The target is a bacterial fluoroacetyl-CoA-specific thioesterase-like domain-containing protein.

Target sequence: MTWLVKKEHLASAFGSGLVDVLATPVLVGFCEECARLMVEPRLKEGQKTVGISINLKHLAATPSGMHVTVKAELVKVDKRRLSFRIVVWDEKERVCEAEHERFIIDADRFEQRIKEKAKKARQASSLGFQSSR

Starting binder sequence: MESELEKRLRSFLENLEKQFGPLSKKQKKKVKKVLKKAAKNGDGEKNRKAANELYVEIAMEFINQ

Predicted structure:
Amino acid sequence: MTWLVKKEHLASAFGSGLVDVLATPVLVGFCEECARLMVEPRLKEGQKTVGISINLKHLAATPSGMHVTVKAELVKVDKRRLSFRIVVWDEKERVCEAEHERFIIDADRFEQRIKEKAKKARQASSLGFQSSR
Amino acid sequence: MESELEKRLRSFLENLEKQFGPLSKKQKKKVKKVLKKAAKNGDGEKNRKAANELYVEIAMEFINQ
């Protein structure tokens, strides 16, 4: 997959860059999206993936106006765990190497568990206010 | 040349079977067909992509059982 590096993708947009180059967190996002789209369309209805790890080396800087091309390969499957090897190039050189893992989930069941977690956090906070006894 | 193709085929099948268990006869035929086409093509990048698409296809068949 190929992206144009835009102004909103730069390290300066993240408040710490001295040079207007592609920010590492944005590059992480491109790597994840590429891996996700490789496998999610081939899963059963209602299944998706969530990222569980990424190990990324940002080897070279890319300014706005250039393109980055992400090449992901699925290299291992262990039940619901998917392992990817990722390389990224701009027009000049290799700019990134990454290893990424995703996990297959049932979307509805996962969302229900997250909603329940948020509900219990609010209940615990309310009990704290009421626990003056 | 033929022994080189047979070596690549054996390696690819061994990797798949290590991860997923025994492949069906149909799955083995599919692997052989794709790798034979790739061996005739001189474009290494195209061949790498085709091999990974094949790996993804076989992997999804096992996941979706």

All structures and outcomes described here come from computation, not from laboratory measurement.

## Candidate 1

Q: What does N52G, in helix 3 of the binder, do to the starting design?

A: The calculation strongly disfavors it. N52 lies against target E73 and hydrogen-bonds to the backbone of target L74, whereas the glycine version cannot be placed reliably on the target. Removing the side chain and loosening the helix probably both contribute. The starting design remains the reference, the best design so far.

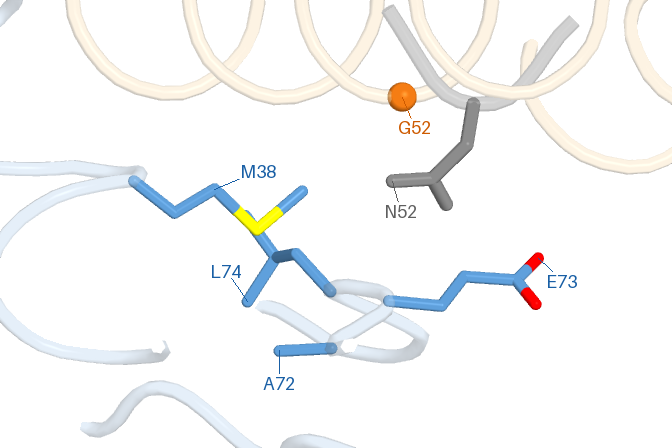
N52G near target M38, A72, E73 and L74, with the old side chain in gray, the new residue in orange and the target's residues in blue. The close-ups each come from a single predicted structure, whose polar contacts are dashed; the description keeps to bonds found in a majority of the models.

## Candidate 2

Q: How does V56L, one turn further along helix 3, fare?

A: It is strongly disfavored. V56 nestles against target M38, R42 and L74, and with leucine no dependable binding mode is predicted. Both residues are hydrophobic, so the likely problem is shape: the longer leucine may not fit the space between those three neighbors.

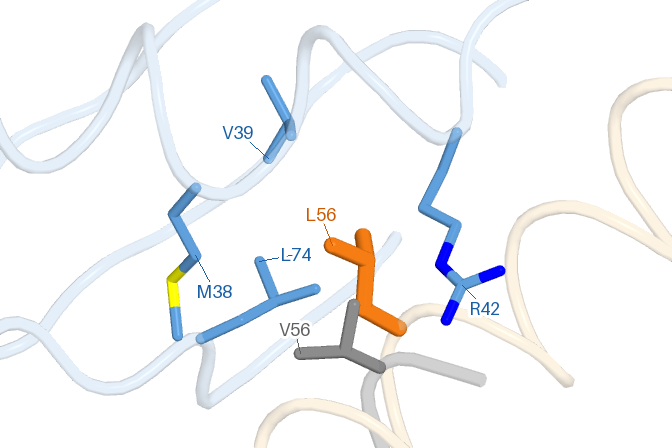
V56L beside target M38, V39, R42 and L74.

## Candidate 3

Q: What follows from I63P, near the end of helix 3?

A: The calculation disfavors this edit by a wide margin. I63 makes hydrophobic contact with target V77 and I104, while the proline candidate has no convincing position on the target. Proline offers less reach and lacks the backbone NH that a helix uses, so it may also distort the last turn.

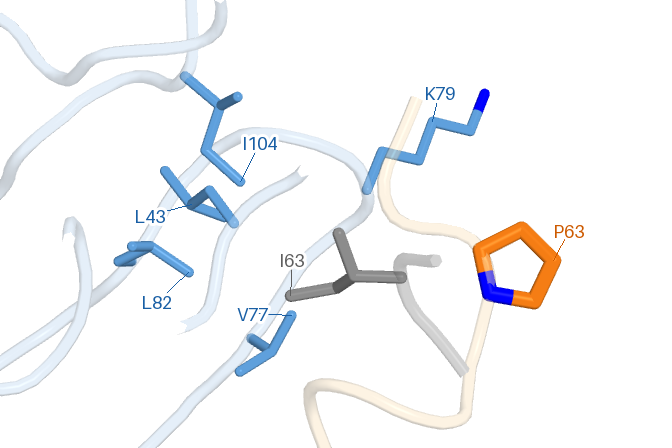
I63P laid onto the earlier design's pose, with target L43, V77, K79, L82 and I104.

## Candidate 4

Q: And I63A, at the same position?

A: Alanine is disfavored, though less severely than proline. The isoleucine that reaches target V77 and I104 shrinks to a methyl group, and the modelled complex becomes uncertain. Since alanine suits helices well, the cost probably lies in the lost hydrophobic bulk.

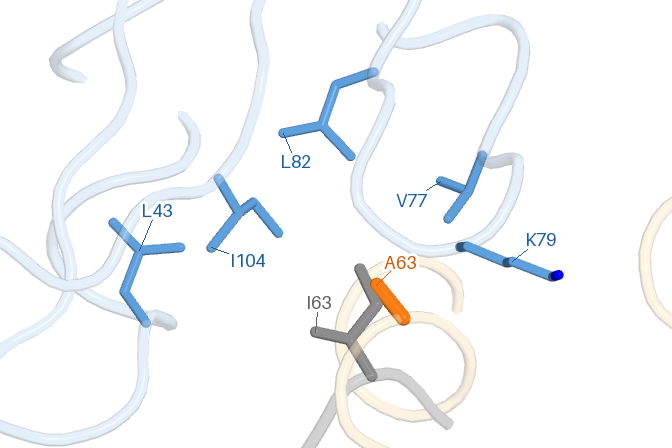
I63A among target L43, V77, K79, L82 and I104.

## Candidate 5

Q: What is the effect of M60I, also in helix 3?

A: It is favored by the calculation and is carried forward in the new reference. M60 rests on target V39 and R42, while I60 keeps only R42. The contacts alone do not explain the gain, though a shorter, less flexible hydrophobic side chain may settle more easily against the aliphatic part of that arginine.

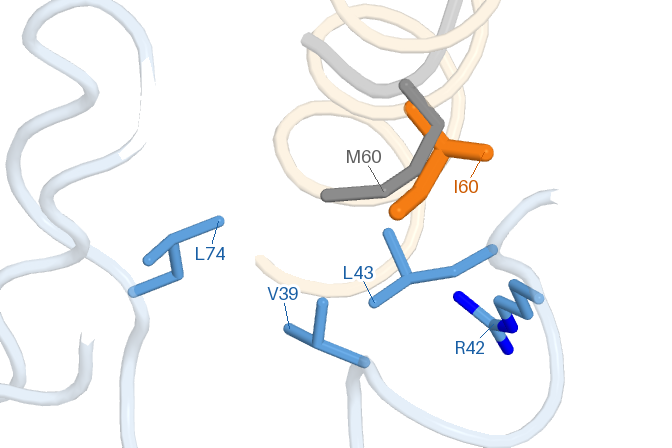
M60I next to target V39, R42, L43 and L74.

## Candidate 6

Q: How does Q19M, in helix 1 of the binder, compare with this reference?

A: It is heavily disfavored. In this reference Q19 only brushes target V75, K76 and V77, yet methionine leaves the binder without a reliable placement. Such light contact explains little. In the starting design, however, Q19 hydrogen-bonds to the backbone of target V77, so the loss of its amide may matter.

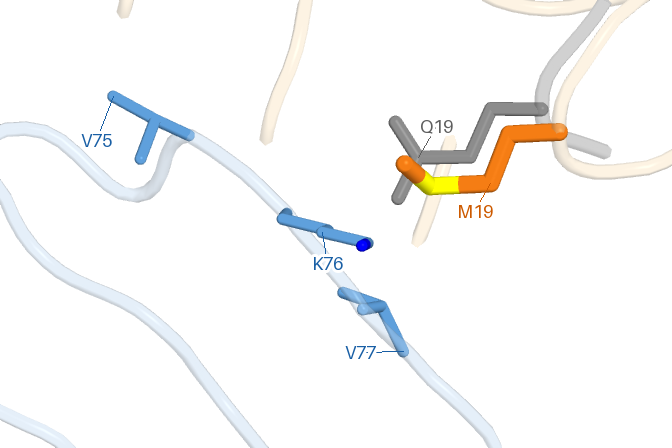
Q19M laid onto the earlier design's pose, with target V75, K76 and V77.

## Candidate 7

Q: What comes of D43E, in a loop of the binder?

A: The calculation is essentially indifferent, and the reference keeps D43. Neither aspartate nor glutamate makes lasting contact with the target, and the edit preserves the negative charge, so the interface presumably feels little difference.

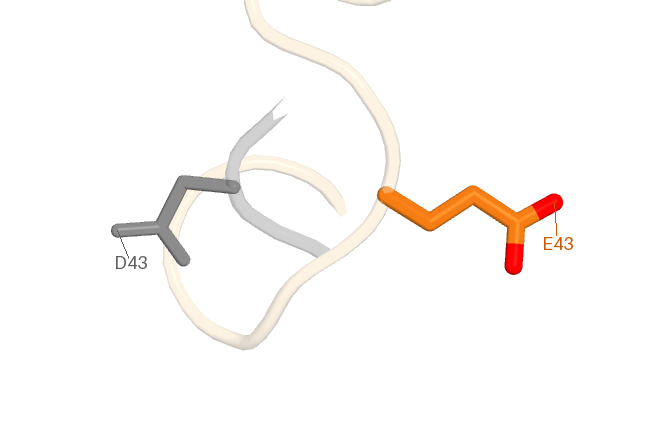
D43E with the old binder laid onto the new pose and no target residue close enough to draw.

## Candidate 8

Q: What happens with F12R, in helix 1?

A: The calculation strongly favors it, and the reference now carries F12R/M60I. F12 has no stable partner on the target, but R12 forms a salt bridge with target E73 and lies against target V75. Arginine seems well matched to this strand, offering a charged tip to the glutamate and an aliphatic stem to the valine.

Other contacts shift too. Binder L16 now meets target V77, and binder Q19 and Y55 gain hydrogen bonds to the backbones of target K79 and V77, respectively. Binder F20 and I63 leave target V77, and binder N64 loses a hydrogen bond to the backbone of target K44. The gain may reflect this resettling as well as the salt bridge.

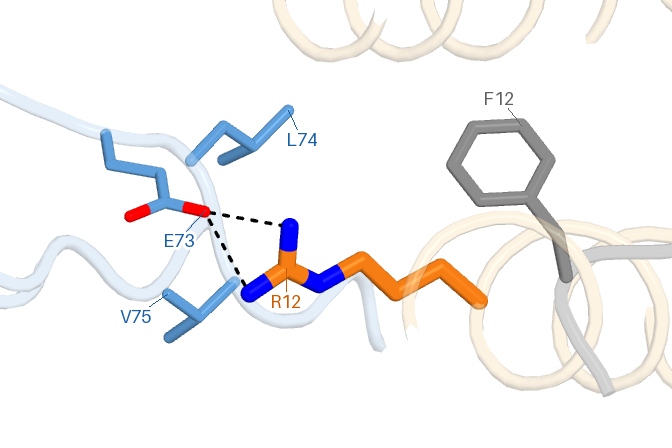
F12R near target E73, L74 and V75, with the old binder laid onto the new pose.

## Candidate 9

Q: Back in helix 3, how is I63E received?

A: It is sharply disfavored. I63 now leans on target I104, and with glutamate no trustworthy complex emerges. A carboxylate is costly to remove from water, which probably makes it a poor partner for this hydrophobic spot.

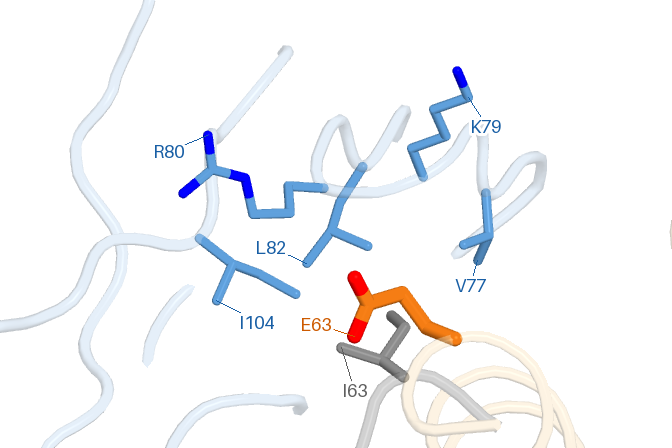
I63E with target V77, K79, R80, L82 and I104.

## Candidate 10

Q: What about I63G?

A: The calculation disfavors it, but less than glutamate. The contact with target I104 disappears, and G63 only grazes target V77, K79 and R80. Binder R12, E57 and I60 pick up contacts with target L74, R42 and V39, respectively, while helix 1 gives up contacts with target V75, V77 and K79. As with alanine, missing bulk seems less damaging here than a negative charge or a proline.

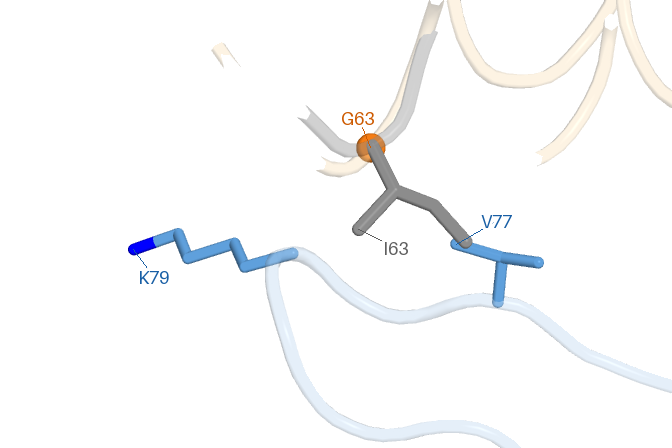
I63G near target V77 and K79, with the old binder laid onto the new pose.

## Candidate 11

Q: Where does Y55P, in helix 3, leave the design?

A: This candidate is strongly disfavored. Y55 spreads across target L74, V75 and V77 and hydrogen-bonds to the backbone of V77. With proline, the binder's position is unresolved. Proline can replace neither the broad ring nor its hydroxyl and may kink the helix, and this edit cannot separate those effects.

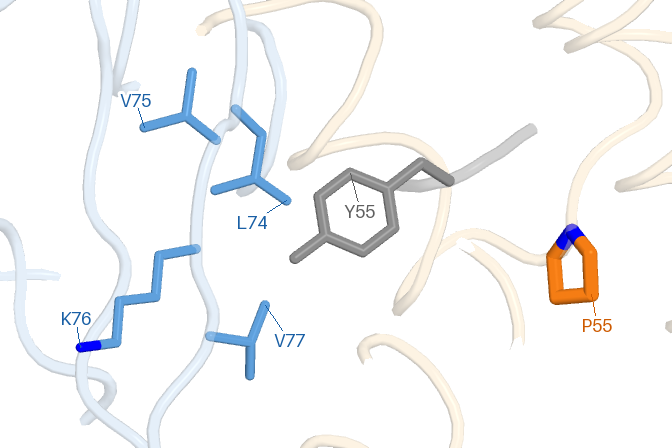
Y55P laid onto the earlier design's pose, with target L74, V75, K76 and V77.

## Candidate 12

Q: How does the calculation treat Q19P, in helix 1?

A: It strongly disfavors the edit. In the current reference, Q19 hydrogen-bonds to the backbones of target V77 and K79, whereas P19 holds no lasting contact. Binder Y55 also loses its hydrogen bond to target V77, although binder I63 returns to that valine. Together with Q19M, this suggests that the amide helps anchor helix 1.

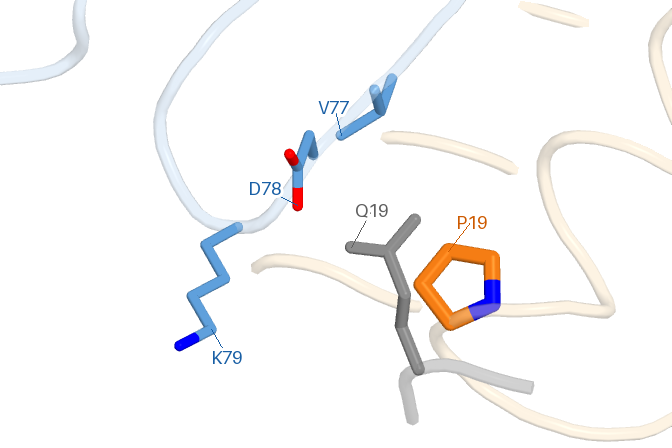
Q19P beside target V77, D78 and K79.

## Candidate 13

Q: What does L16P do, one turn earlier in helix 1?

A: It is disfavored by a large margin. L16 sits against target V77, while P16 makes no consistent contact. The hydrogen bonds from binder Q19 to target K79 and from binder Y55 to target V77 vanish, and binder R8 ends up near the like-charged target R85. These scattered changes suggest a disturbed helix as well as a lost hydrophobic contact.

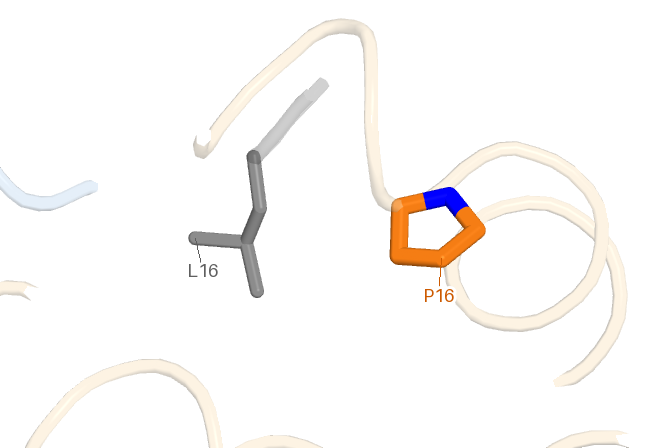
L16P with the old binder laid onto the new pose and no target residue near enough to show.

## Candidate 14

Q: How does N52F, in helix 3, turn out?

A: Phenylalanine is strongly disfavored. It keeps the contact with target E73 and adds target M38, but lacks asparagine's hydrogen bond to the backbone of target L74. Binder R12, Y55 and V56 each lose a contact along that strand. New contacts appear, including a salt bridge from binder E53 to target R42, but the rigid ring may be forcing a poorer overall fit.

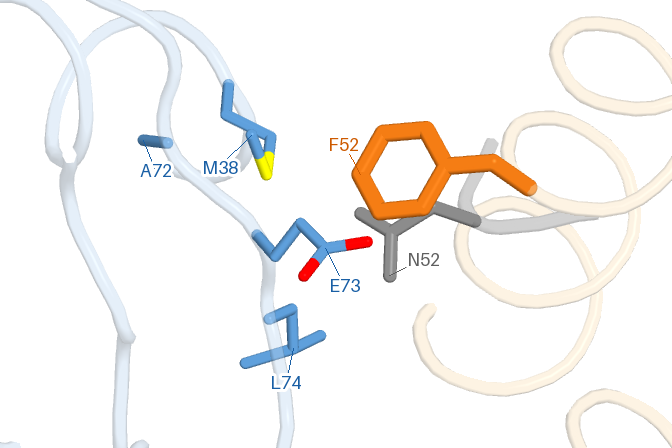
N52F with target M38, A72, E73 and L74.

## Candidate 15

Q: And N52R?

A: The result is about neutral, so the reference keeps N52. Arginine still lies against target E73 but makes no hydrogen bond to target L74, so that bond appears dispensable. Binder Q19, F20 and N64 gain contacts with target D78, V77 and L43, respectively, while binder E45 loses target K71 and binder I60 loses target L43. A flexible, positive side chain may be easy to accommodate beside the target's glutamate.

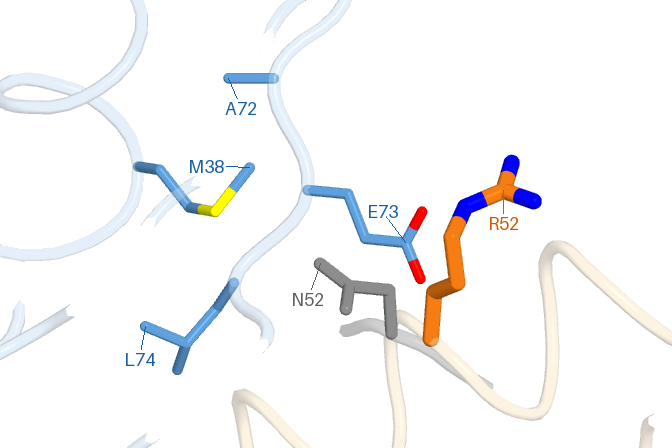
N52R near target M38, A72, E73 and L74.

## Candidate 16

Q: What is the verdict on N52V?

A: The calculation disfavors it, though less than glycine or phenylalanine. Valine touches target E73 without the hydrogen bond to target L74. Binder F20 regains target V77, and the salt bridge from binder E45 to target K71 is lost. Arginine shares these changes at no clear cost, so the difference may lie in valine's nonpolar, branched side chain.

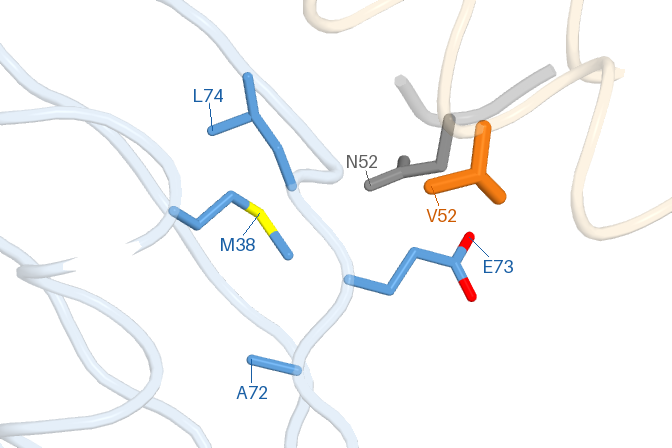
N52V beside target M38, A72, E73 and L74.

## Candidate 17

Q: How does E45Q, early in helix 3, fare?

A: It is neither favored nor disfavored to any clear degree, and is not kept. E45 forms a salt bridge with target K71, while the neutral Q45 only skims that lysine. The pair apparently contributes little, as is common for salt bridges exposed to water.

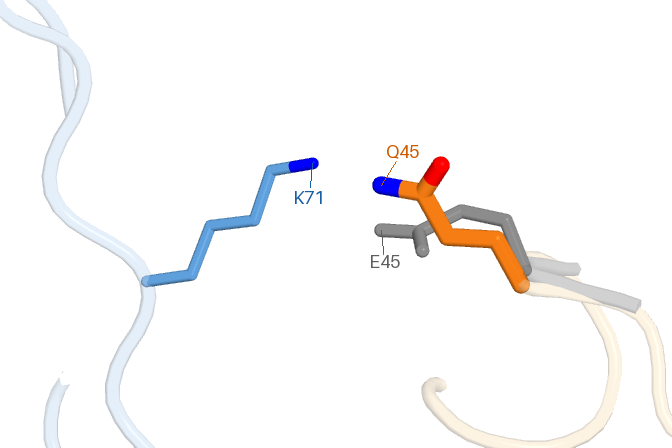
E45Q next to target K71.

## Candidate 18

Q: What results from Q19F, in helix 1?

A: It is strongly disfavored by the calculation. The ring rests on target D78, in place of glutamine's hydrogen bonds to the backbones of target V77 and K79. Among other shifts, binder N52 and Y55 lose their hydrogen bonds to the target backbone, although binder R12 gains one. As with methionine and proline, a nonpolar side chain seems unable to stand in for the amide.

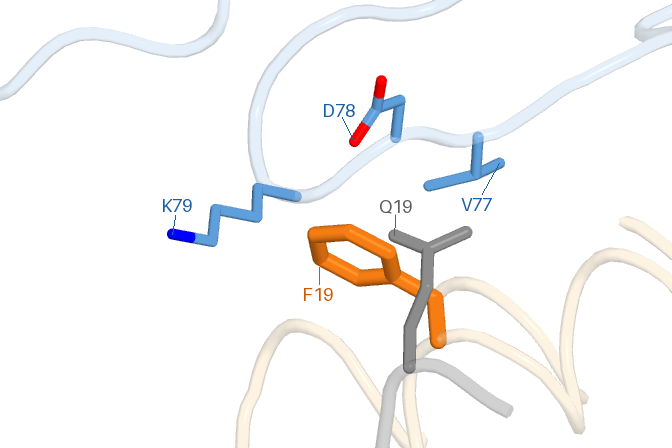
Q19F with target V77, D78 and K79.

## The resulting design

The best design is F12R/M60I, which the calculation strongly favors over the start and whose interface is predicted with confidence.

Final binder sequence: MESELEKRLRSRLENLEKQFGPLSKKQKKKVKKVLKKAAKNGDGEKNRKAANELYVEIAIEFINQ

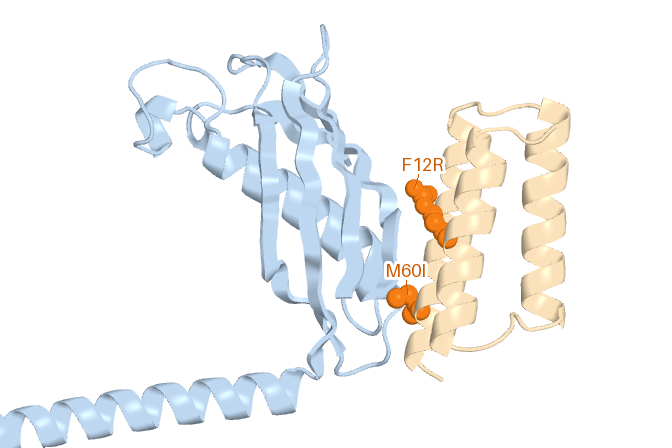
The whole final complex, with the target in pale blue, the binder in pale orange and the side chains changed by F12R/M60I as orange spheres.

## What this target wants from a binder

The predictions favor a binder that engages the target's stretch from E73 to K79 with two helices. In helix 1, they favor arginine at position 12 to pair with target E73, leucine at 16 against target V77, and glutamine at 19 to hydrogen-bond to the target backbone. Binder R8 also pairs with target E73 in the final model, though its role is untested.

In helix 3, they favor a polar residue at 52, with asparagine and arginine about equal. Binder Y55 covers the target strand, compact V56 fits among target M38, R42 and L74, I60 meets target R42 and L43, and I63 reaches target I104. Positions 16 and 55 are compared only with proline, so other side chains might serve there. Binder positions 43 and 45 tolerate the conservative edits tried.

The predictions argue against proline in either interface helix, nonpolar replacements at 19, glycine or hydrophobic residues at 52, the longer leucine at 56, and small or acidic residues at 63.